# Reading an antibody interface on ribosomal protein uS7c

An arginine sits in the middle of this site on small ribosomal subunit protein uS7c, flanked by acidic and nonpolar side chains. Facing it is an antibody Fv.

Target sequence: MSRRSTAEKETAKSDPIYRNRLVNMLVNRILRHGKKSLAYRIIYRAMKNIQQKTEKNPLSVLRQAIRGVTPNVTVKTRRVGGSTYQVPIEIRSTQAKALAIRWLLGASRKRPPGRNMAFKLSYELMDAARENGNAIRKKEETHRMAEANRAFAHFR

Starting design: VH: EVQLLESGGGLVQPGGSLRLSCAASGFTDDNVVDSWVRQAPGKGLEWVSSIYGRDGRTYYADSVKGRFTISRDNSKNTLYLQMNSLRAEDTAVYYCARGELIPILNLYSMDVWGQGTTVTVSS VL: QAVLTQPASLSASPGASASLTCTLRSGFNVGKKDIYWYQQKPGSPPQYLLRYYSDSEKQQGSGVPSRFSGSKDASANAGILLISGLQSEDEADYYCMIKHGIYNVFGGGTKLTVL

Computed backbone of the complex, before any changes:
């Protein structure tokens, strides 16, 4: 997908190797507008680790991981009549993928110290592709909260 | 060849505490995951808790979280389960189990099992 | 709702085959899960049989005969343990297990009787 409608511009800014929207979304979230060259290095190293360890296409593993962690619903806190409720909110596909990526990166950062971020990210992605790991746990917790509060959906 | 032996089971009153031990013989390797699995009389298997040998990460079933603590003493090659605030539904045979970790995929089977130790929680 | 459902019992004749199912709850996809199988005989601890993800990603437990095999039925959302050439010593309880998130989740078990 073009950020500026031209392939040349997307290639130069988003992902010079894989030309992939999801890779670009990962880059933009690792350092929060920080050092993009470092973010690319982390992601490309993680993708190489995935290829070496699984002998699979790392883009396929990434897509499976993001799909597995992508929620259908989230909850937001609403105050109604002096009471506080957790209200289920349906989310659009683009916003859901962004949330999945945030959870994957957060889970990666929380992995035990002693390994660099590229290693941690590759492990979390491979876990998530098999519906394991802390990002999947976060998705499942969010869905359970939404289901438990279905009666409050009209408060959104 | 690894062998596991549980001990520390017994009769305890509700609200009481008990510490189970699992002595491992054979090799000591950080690339394992040690687990407690319990089985109530006449019932199926229930995973209780696991600890990762290399980094010490611990995980608990929701039914025991906050009441049970898994730990390892690597110098003694011994796994522990500290059980506090025991309830009647904690009555079971407690097995320890060990498996080798495939680190990339967080995969392990429970290859080696102890014979179990019985915990009975009753008034 | 139970995450894994196994039939409580199954009977089969010596020499025949038994197909033990482990059905995942709606919301889980068997195609994305490693299915672990354990055997437990009366009075004994469980023993690991095998893990199945795909024909290229599987593991037989140490000393487990090749007549034990795993597969999946995607249309039923189920893992399957096939035991061919049934012998009297195969009479046991059989548990499936999956990993999900940080949890290990066992099925309720199937008691296999060899008549």
């Amino acid at each position: 997908m073009s950020r500026r409608s031209t392939a040349e511009k997307e290639t130069a800014k988003s992902d010079p190797i894989y030309r992939n929207r999801l890779v670009n979304m990962l880059v933009n979230r690792i350092l929060r507008h920080g050092k993009k060259s470092l973010a690319y290095r982390i992601i490309y190293r993680a993708m190489k680790n995935i290829q070496q360890k699984t002998e699979k296409n790392p883009l396929s593993v990434l897509r499976q991981a993001i799909r597995g962690v992508t929620p259908n619903v989230t909850v937001k806190t609403r105050r109604v009549g002096g009471s506080t409720y957790q209200v289920p909110i349906e989310i659009r596909s683009t916003q859901a993928k962004a949330l999945a990526i945030r959870w994957l990166l957060g889970a990666s950062r929380k992995r035990p110290p002693g390994r660099n971020m590229a290693f941690k990210l590759s492990y979390e992605l491979m876990d998530a592709a098999r519906e394991n790991g802390n990002a999947i746990r976060k998705k499942e917790e969010t869905h359970r909260m939404a289901e438990a509060n279905r009666a409050f959906a009209h408060f959104r | 060849e690894v062998q596991l032996l549980e001990s520390g089971g017994g009769l305890v009153q509700p609200g009481g505490s008990l510490r189970l031990s699992c002595a491992a013989s054979g090799f000591t390797d950080d690339n394992v995951v040690d687990s407690w699995v319990r089985q109530a009389p006449g019932k199926g298997l229930e995973w209780v808790s696991s600890i990762y040998g290399r980094d010490g990460r611990t995980y608990y079933a929701d039914s025991v979280k906050g009441r049970f603590t898994i730990s390892r003493d690597n110098s003694k090659n011994t796994l522990y389960l500290q059980m506090n605030s025991l309830r009647a539904e904690d009555t079971a045979v407690y097995y320890c189990a060990r498996g080798e970790l495939i680190p990339i995929l967080n995969l392990y089977s429970m290859d080696v099992w102890g014979q179990g130790t019985t915990v009975t929680v009753s008034s | 709702q139970a995450v894994l459902t196994q039939p409580a019992s199954l009977s089969a004749s010596p020499g025949a085959s038994a197909s033990l199912t482990c059905t995942l709850r709606s919301g889980f996809n068997v195609g994305k899960k490693d299915i672990y199988w354990y055997q437990q005989k009366p009075g004994s601890p469980p023993q690991y049989l095998l893990r199945y993800y795909s024909d290229s990603e599987k593991q037989q437990g140490s000393g487990v005969p090749s007549r034990f095999s795993g597969s999946k039925d995607a249309s039923a959302n189920a893992g399957i343990l096939l035991i061919s050439g049934l012998q009297s010593e195969d009479e046991a309880d059989y548990y499936c297990m999956i990993k999900h998130g940080i949890y290990n989740v066992f099925g309720g078990g199937t008691k296999l009787t060899v008549l």

Every structure and binding outcome here comes from computation, and nothing has been measured. Binder residues carry HC (heavy chain) or LC (light chain) and are numbered sequentially along each chain. Residues without a prefix, like that arginine, Arg130, belong to the target. Each variant is built on and compared with the baseline, the best design so far.

## HC Pro103 to Phe

Does HC Pro103 to Phe make binding tighter, looser or the same? Looser, by prediction. This CDR-H3 proline only grazes Tyr123, and with phenylalanine the complex cannot be modelled reliably. Proline may matter more for shaping the loop than for touching the target, and it stays.

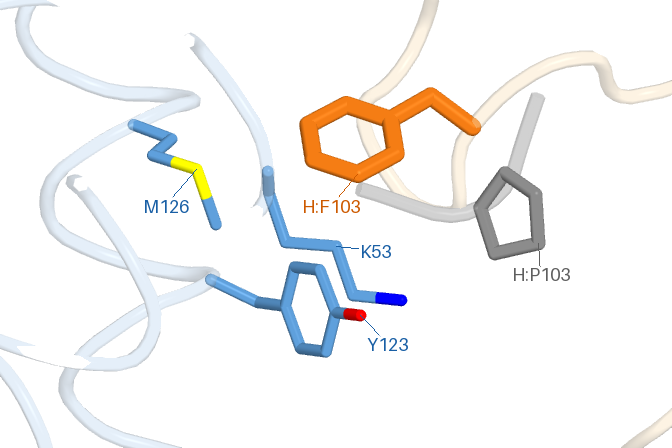
HC Pro103 to Phe near Lys53, Tyr123 and Met126, with the old side chain gray, the new one orange and target residues blue. Dashes in these pictures mark polar contacts in a single prediction; the text counts only contacts that most of the models share.

## HC Ile104 to Gly

Is binding lost with HC Ile104 to Gly? No, a large gain is predicted. Isoleucine rests against Lys53, whereas glycine only brushes Lys53 and Thr54. Reduced contact does not explain a gain, but removing a branched side chain may let CDR-H3 settle more comfortably. This variant becomes the baseline.

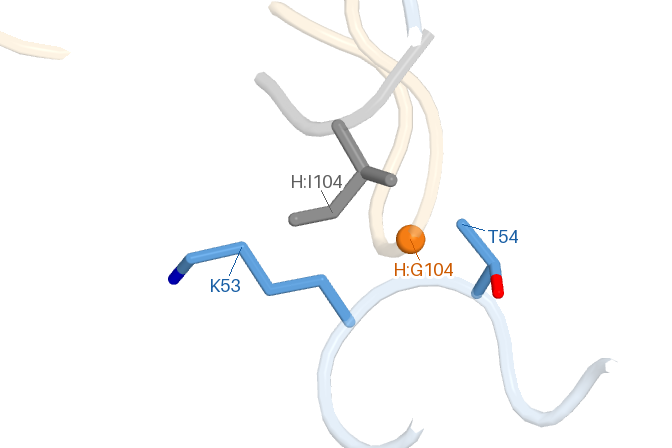
HC Ile104 to Gly near Lys53 and Thr54, with the old binder overlaid on the new pose.

## LC Lys33 to Tyr

Does LC Lys33 to Tyr gain or lose affinity? It loses a great deal of predicted affinity. The CDR-L1 lysine lies against Glu131 and forms a salt bridge with it, while the tyrosine variant finds no dependable placement. A neutral ring probably cannot replace that charge pairing, and lysine is kept.

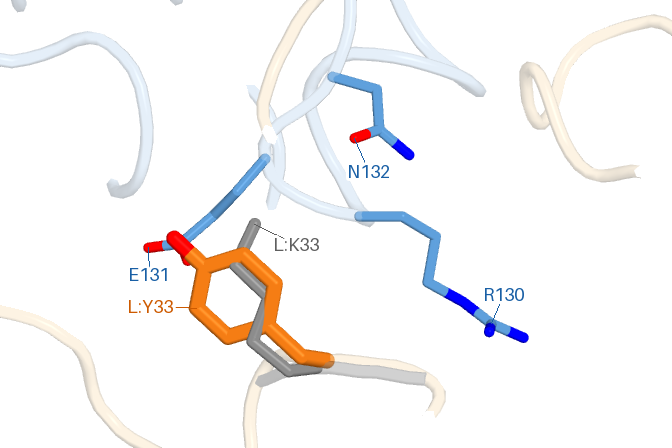
LC Lys33 to Tyr, overlaid on the earlier pose, near Arg130, Glu131 and Asn132.

## HC Asn106 to Tyr and LC Glu57 to Trp

Say we change HC Asn106 to Tyr and LC Glu57 to Trp: gain, loss or no real change? A large computed loss. The asparagine touches Tyr123 and hydrogen-bonds to Asp127, and the CDR-L2 glutamate forms salt bridges with Lys56 and Arg130. With two bulky aromatics there, no convincing complex emerges. Either could be responsible, and neither is kept.

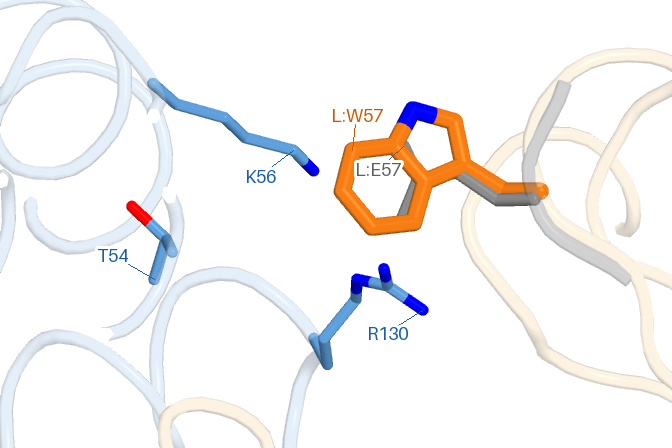
LC Glu57 to Trp, overlaid on the earlier pose, near Thr54, Lys56 and Arg130.

## LC Ile102 to Trp

What is your verdict on LC Ile102 to Trp: tighter, looser or the same? Looser in the model, so isoleucine stays. It leans on Arg137 from CDR-L3. Tryptophan keeps that contact, reaches Gly133 and Asn134, and hydrogen-bonds to the latter, so the contacts leave the decline unexplained.

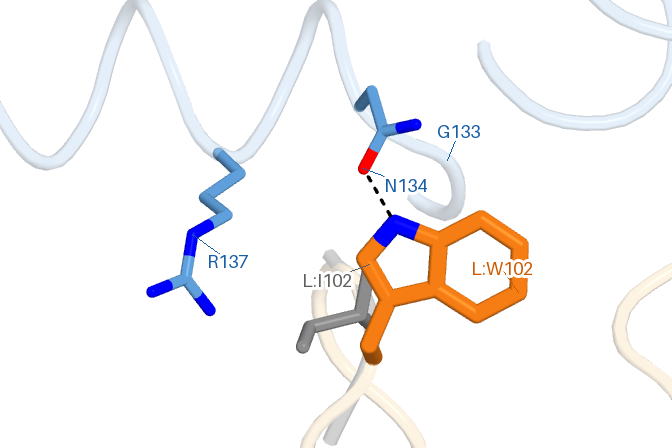
LC Ile102 to Trp beside Gly133, Asn134 and Arg137.

## LC Asp34 to Leu

Is binding lost with LC Asp34 to Leu? Yes, predicted binding declines sharply. This CDR-L1 aspartate forms a salt bridge with Arg130, and the leucine variant cannot be placed with confidence. Leucine likely leaves the arginine short of a countercharge. The baseline stands.

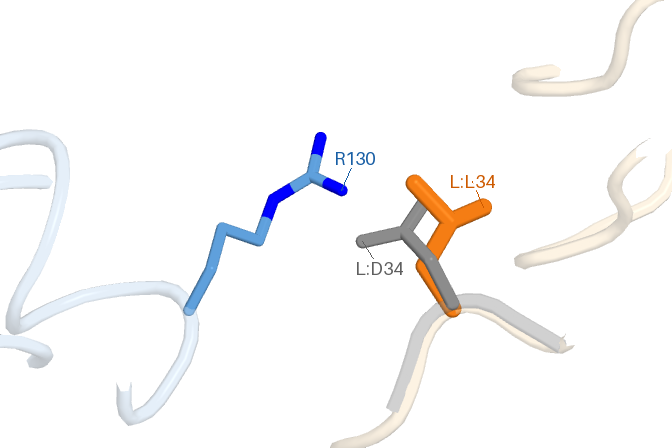
LC Asp34 to Leu, overlaid on the earlier pose, facing Arg130.

## HC Arg54 to Asn and HC Leu105 to Phe

Does pairing HC Arg54 to Asn with HC Leu105 to Phe gain or lose affinity? It gains predicted affinity, and both substitutions enter the baseline. In CDR-H2, the arginine has no consistent partner, while asparagine makes a backbone hydrogen bond with Arg115.

In CDR-H3, leucine merely skims Lys53 and Arg130, but phenylalanine nestles among Thr54, Lys56, Val61, Met126, Ala129 and Arg130. The ring plausibly fills a pocket lined by nonpolar groups and the carbon stems of charged residues, although this variant cannot apportion the credit.

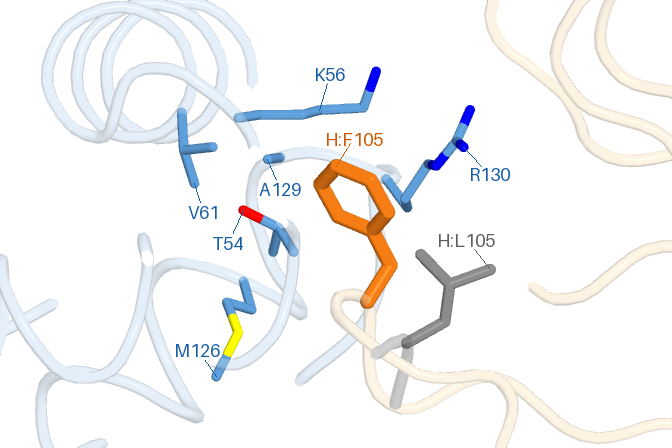
HC Leu105 to Phe among Thr54, Lys56, Val61, Met126, Ala129 and Arg130.

## LC Asp34 to Pro

Suppose we change LC Asp34 to Pro: gain, loss or no real change? A large predicted loss, so aspartate remains. Proline has no charge to offer Arg130, and the modelled complex becomes uncertain. It may also distort the loop, but the missing carboxylate is what it shares with leucine.

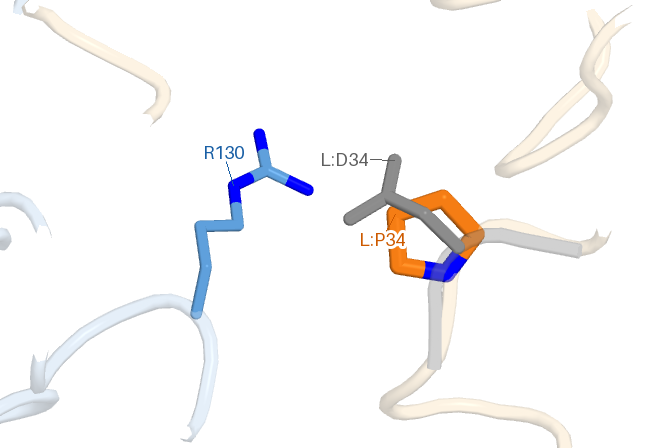
LC Asp34 to Pro beside Arg130.

## HC Asn54 to Ser and HC Arg57 to Lys

Tighter, looser or the same with HC Asn54 to Ser and HC Arg57 to Lys? Looser, as computed, and the baseline holds. Serine preserves the backbone bond with Arg115. Lysine still touches Pro112 and avoids the arginine's close approach to Arg111, but lacks its salt bridge with Asp127. HC Phe105 also loses Thr54 and Met126. These losses may contribute, though neither substitution is tested alone.

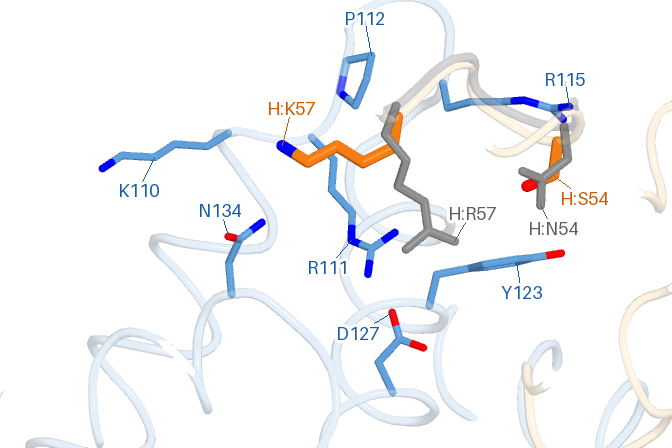
HC Asn54 to Ser and HC Arg57 to Lys near Arg111, Pro112, Arg115 and Asp127.

## HC Gly104 to Tyr and HC Asn106 to Glu

Is binding lost with HC Gly104 to Tyr and HC Asn106 to Glu? Yes, it is expected to fall steeply. In the baseline, glycine makes a backbone-to-backbone hydrogen bond with Lys53, and asparagine bonds to Asp127. The variant yields no trustworthy arrangement and is set aside. Tyrosine may crowd the loop, glutamate may repel Asp127, or both.

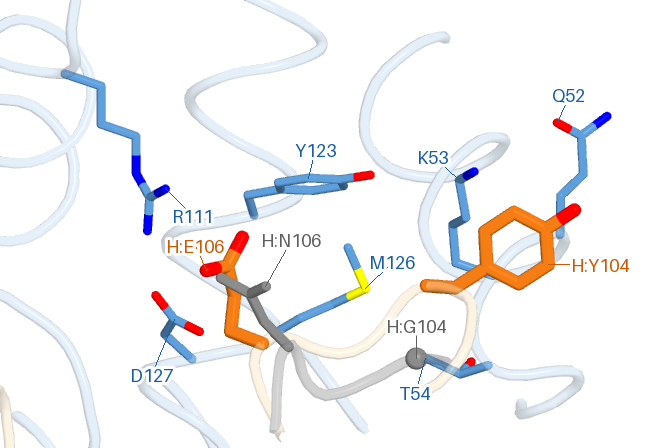
HC Gly104 to Tyr and HC Asn106 to Glu, overlaid on the earlier pose, near Lys53, Tyr123 and Asp127.

## LC Lys99 to Phe and LC Gly101 to Ile

Do LC Lys99 to Phe and LC Gly101 to Ile raise or lower affinity? Together they lower modelled affinity greatly and are dropped. Lysine grazes Glu131 and Asn132, phenylalanine only Asn132. Isoleucine keeps glycine's backbone bonds with Glu131 and Gly133, adds one with Asn132, and presses against Ile136, Arg137 and Glu140.

However, HC Phe105 loses Lys56 and Val61, and LC Lys33 no longer rests on Glu131. Added bulk in CDR-L3 may shift the binder at the expense of other loops.

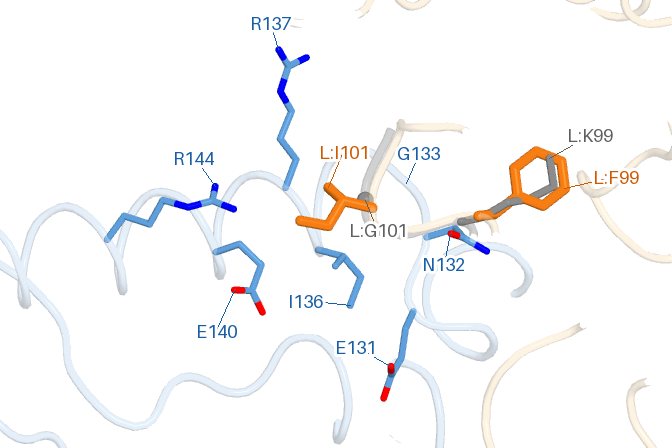
LC Lys99 to Phe and LC Gly101 to Ile near Glu131, Asn132, Gly133, Ile136, Arg137 and Glu140.

## LC Lys32 to Arg

Say we change LC Lys32 to Arg: gain, loss or no real change? A large predicted gain, making this the baseline. Both side chains lie against Glu131, but arginine also reaches Arg67, and LC Glu57 gains packing against Lys56. Flat guanidinium groups can stack despite their like charges, which may explain why meeting Arg67 is tolerated, though hardly the full gain.

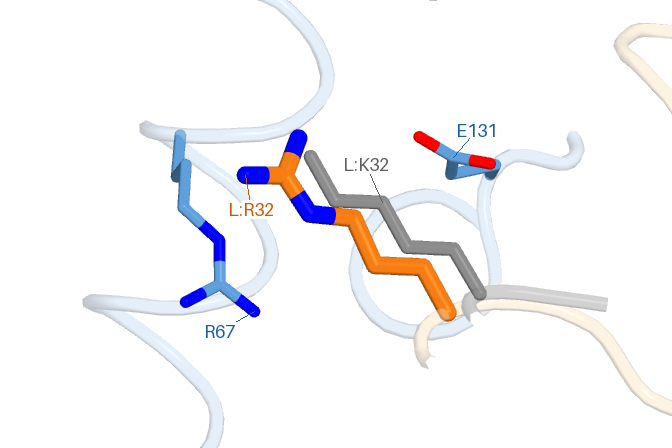
LC Lys32 to Arg beside Arg67 and Glu131.

## LC Asp34 to Leu and LC Tyr103 to Phe

What is the verdict on LC Asp34 to Leu with LC Tyr103 to Phe? Much looser, by prediction, with no reliable bound structure, and neither is kept. The aspartate pairs with Arg130, while the tyrosine only brushes Arg137. Leucine alone already produces a large loss, so it is the likelier cause.

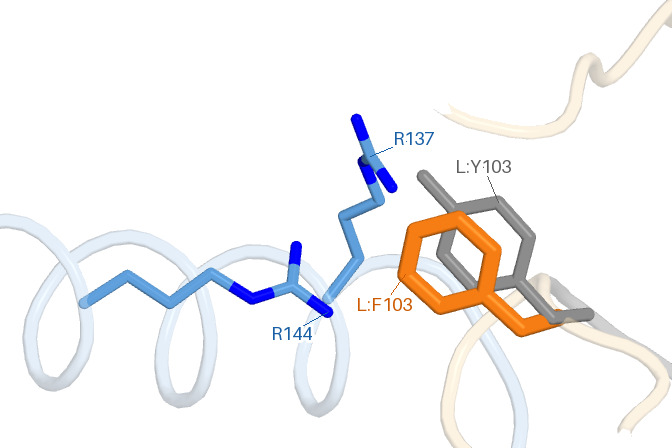
LC Tyr103 to Phe near Arg137 and Arg144.

## HC Leu107 to Asp

Is binding lost with HC Leu107 to Asp? Yes, computed binding drops sharply, and leucine stays. Leucine lightly touches Arg130, and aspartate just reaches Asn132. CDR-L1 gains polar contacts with Glu131, but HC Phe105 loses Lys56, Val61 and Ala129. The leucine may help hold that ring in position.

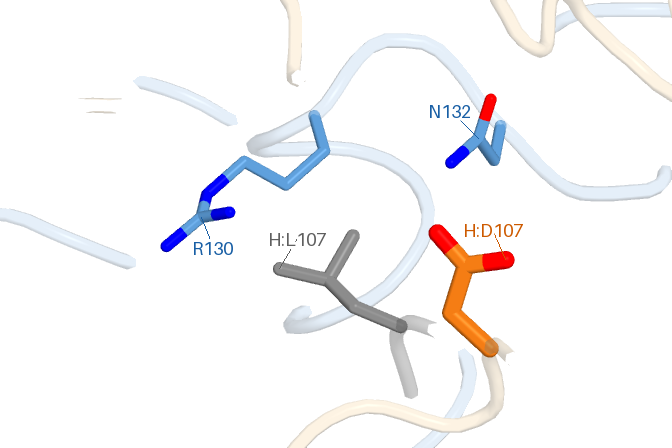
HC Leu107 to Asp near Arg130 and Asn132.

## HC Phe105 to Arg

Does HC Phe105 to Arg gain or lose affinity? It loses heavily in the prediction, so phenylalanine remains. The ring's packing in the pocket disappears, leaving a positive charge near Arg130, and HC Asn106 loses its bond to the Tyr123 backbone. New CDR-L1 contacts with Glu131 do not compensate. The pocket appears to prefer a large nonpolar occupant.

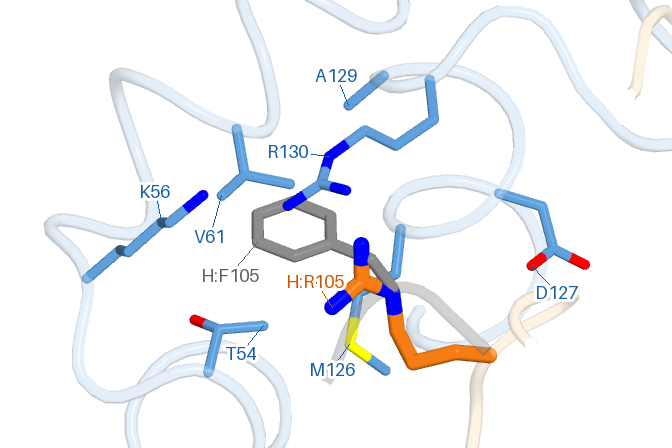
HC Phe105 to Arg near Thr54, Lys56, Val61, Met126, Ala129 and Arg130.

## HC Asn106 to Ser and HC Leu107 to Ala

Suppose we combine HC Asn106 to Ser with HC Leu107 to Ala: gain, loss or no real change? A predicted loss, leaving the baseline intact. Asparagine bonds to Asp127 and the Tyr123 backbone, whereas serine scarcely reaches Asp127. Alanine gives up leucine's light touch on Arg130.

Although CDR-L1 gains contacts, HC Gly104 loses its bond with Lys53, and HC Phe105 loses Val61 and Ala129. Shrinking both side chains may loosen the seating of CDR-H3.

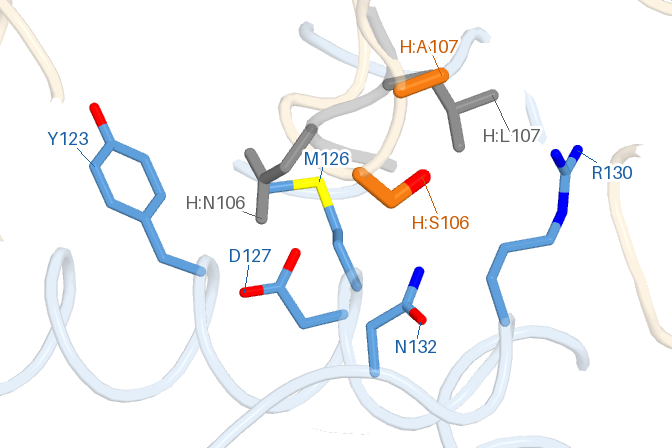
HC Asn106 to Ser and HC Leu107 to Ala near Tyr123, Asp127 and Arg130.

## What this target wants

The best design is the LC Lys32 to Arg variant, which also carries HC Ile104 to Gly, HC Arg54 to Asn and HC Leu105 to Phe. It is predicted to bind far better than the start, with a confidently modelled interface.

Final design: VH: EVQLLESGGGLVQPGGSLRLSCAASGFTDDNVVDSWVRQAPGKGLEWVSSIYGNDGRTYYADSVKGRFTISRDNSKNTLYLQMNSLRAEDTAVYYCARGELIPGFNLYSMDVWGQGTTVTVSS VL: QAVLTQPASLSASPGASASLTCTLRSGFNVGRKDIYWYQQKPGSPPQYLLRYYSDSEKQQGSGVPSRFSGSKDASANAGILLISGLQSEDEADYYCMIKHGIYNVFGGGTKLTVL

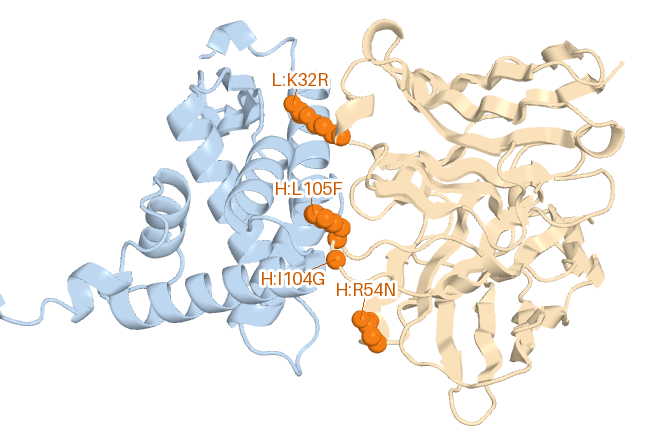
The final complex, with the target pale blue, the binder pale orange and side chains that differ from the start as orange spheres.

The predictions favor surrounding Arg130 with carboxylates from LC Asp34 and LC Glu57 and rings from LC Tyr53 and HC Phe105. The evidence is strongest for the aspartate and for the phenylalanine, which fills the pocket by Val61 and Met126. Around that ring, they favor tiny HC Gly104, an amide at HC Asn106 facing Asp127, and HC Pro103 and HC Leu107 as likely loop supports. Near Glu131, they favor the positive charges of LC Arg32 and LC Lys33.

They disfavor removing these charge partners, putting charge at HC positions 105 or 107, and adding bulk to CDR-L3, even where that bulk makes new contacts.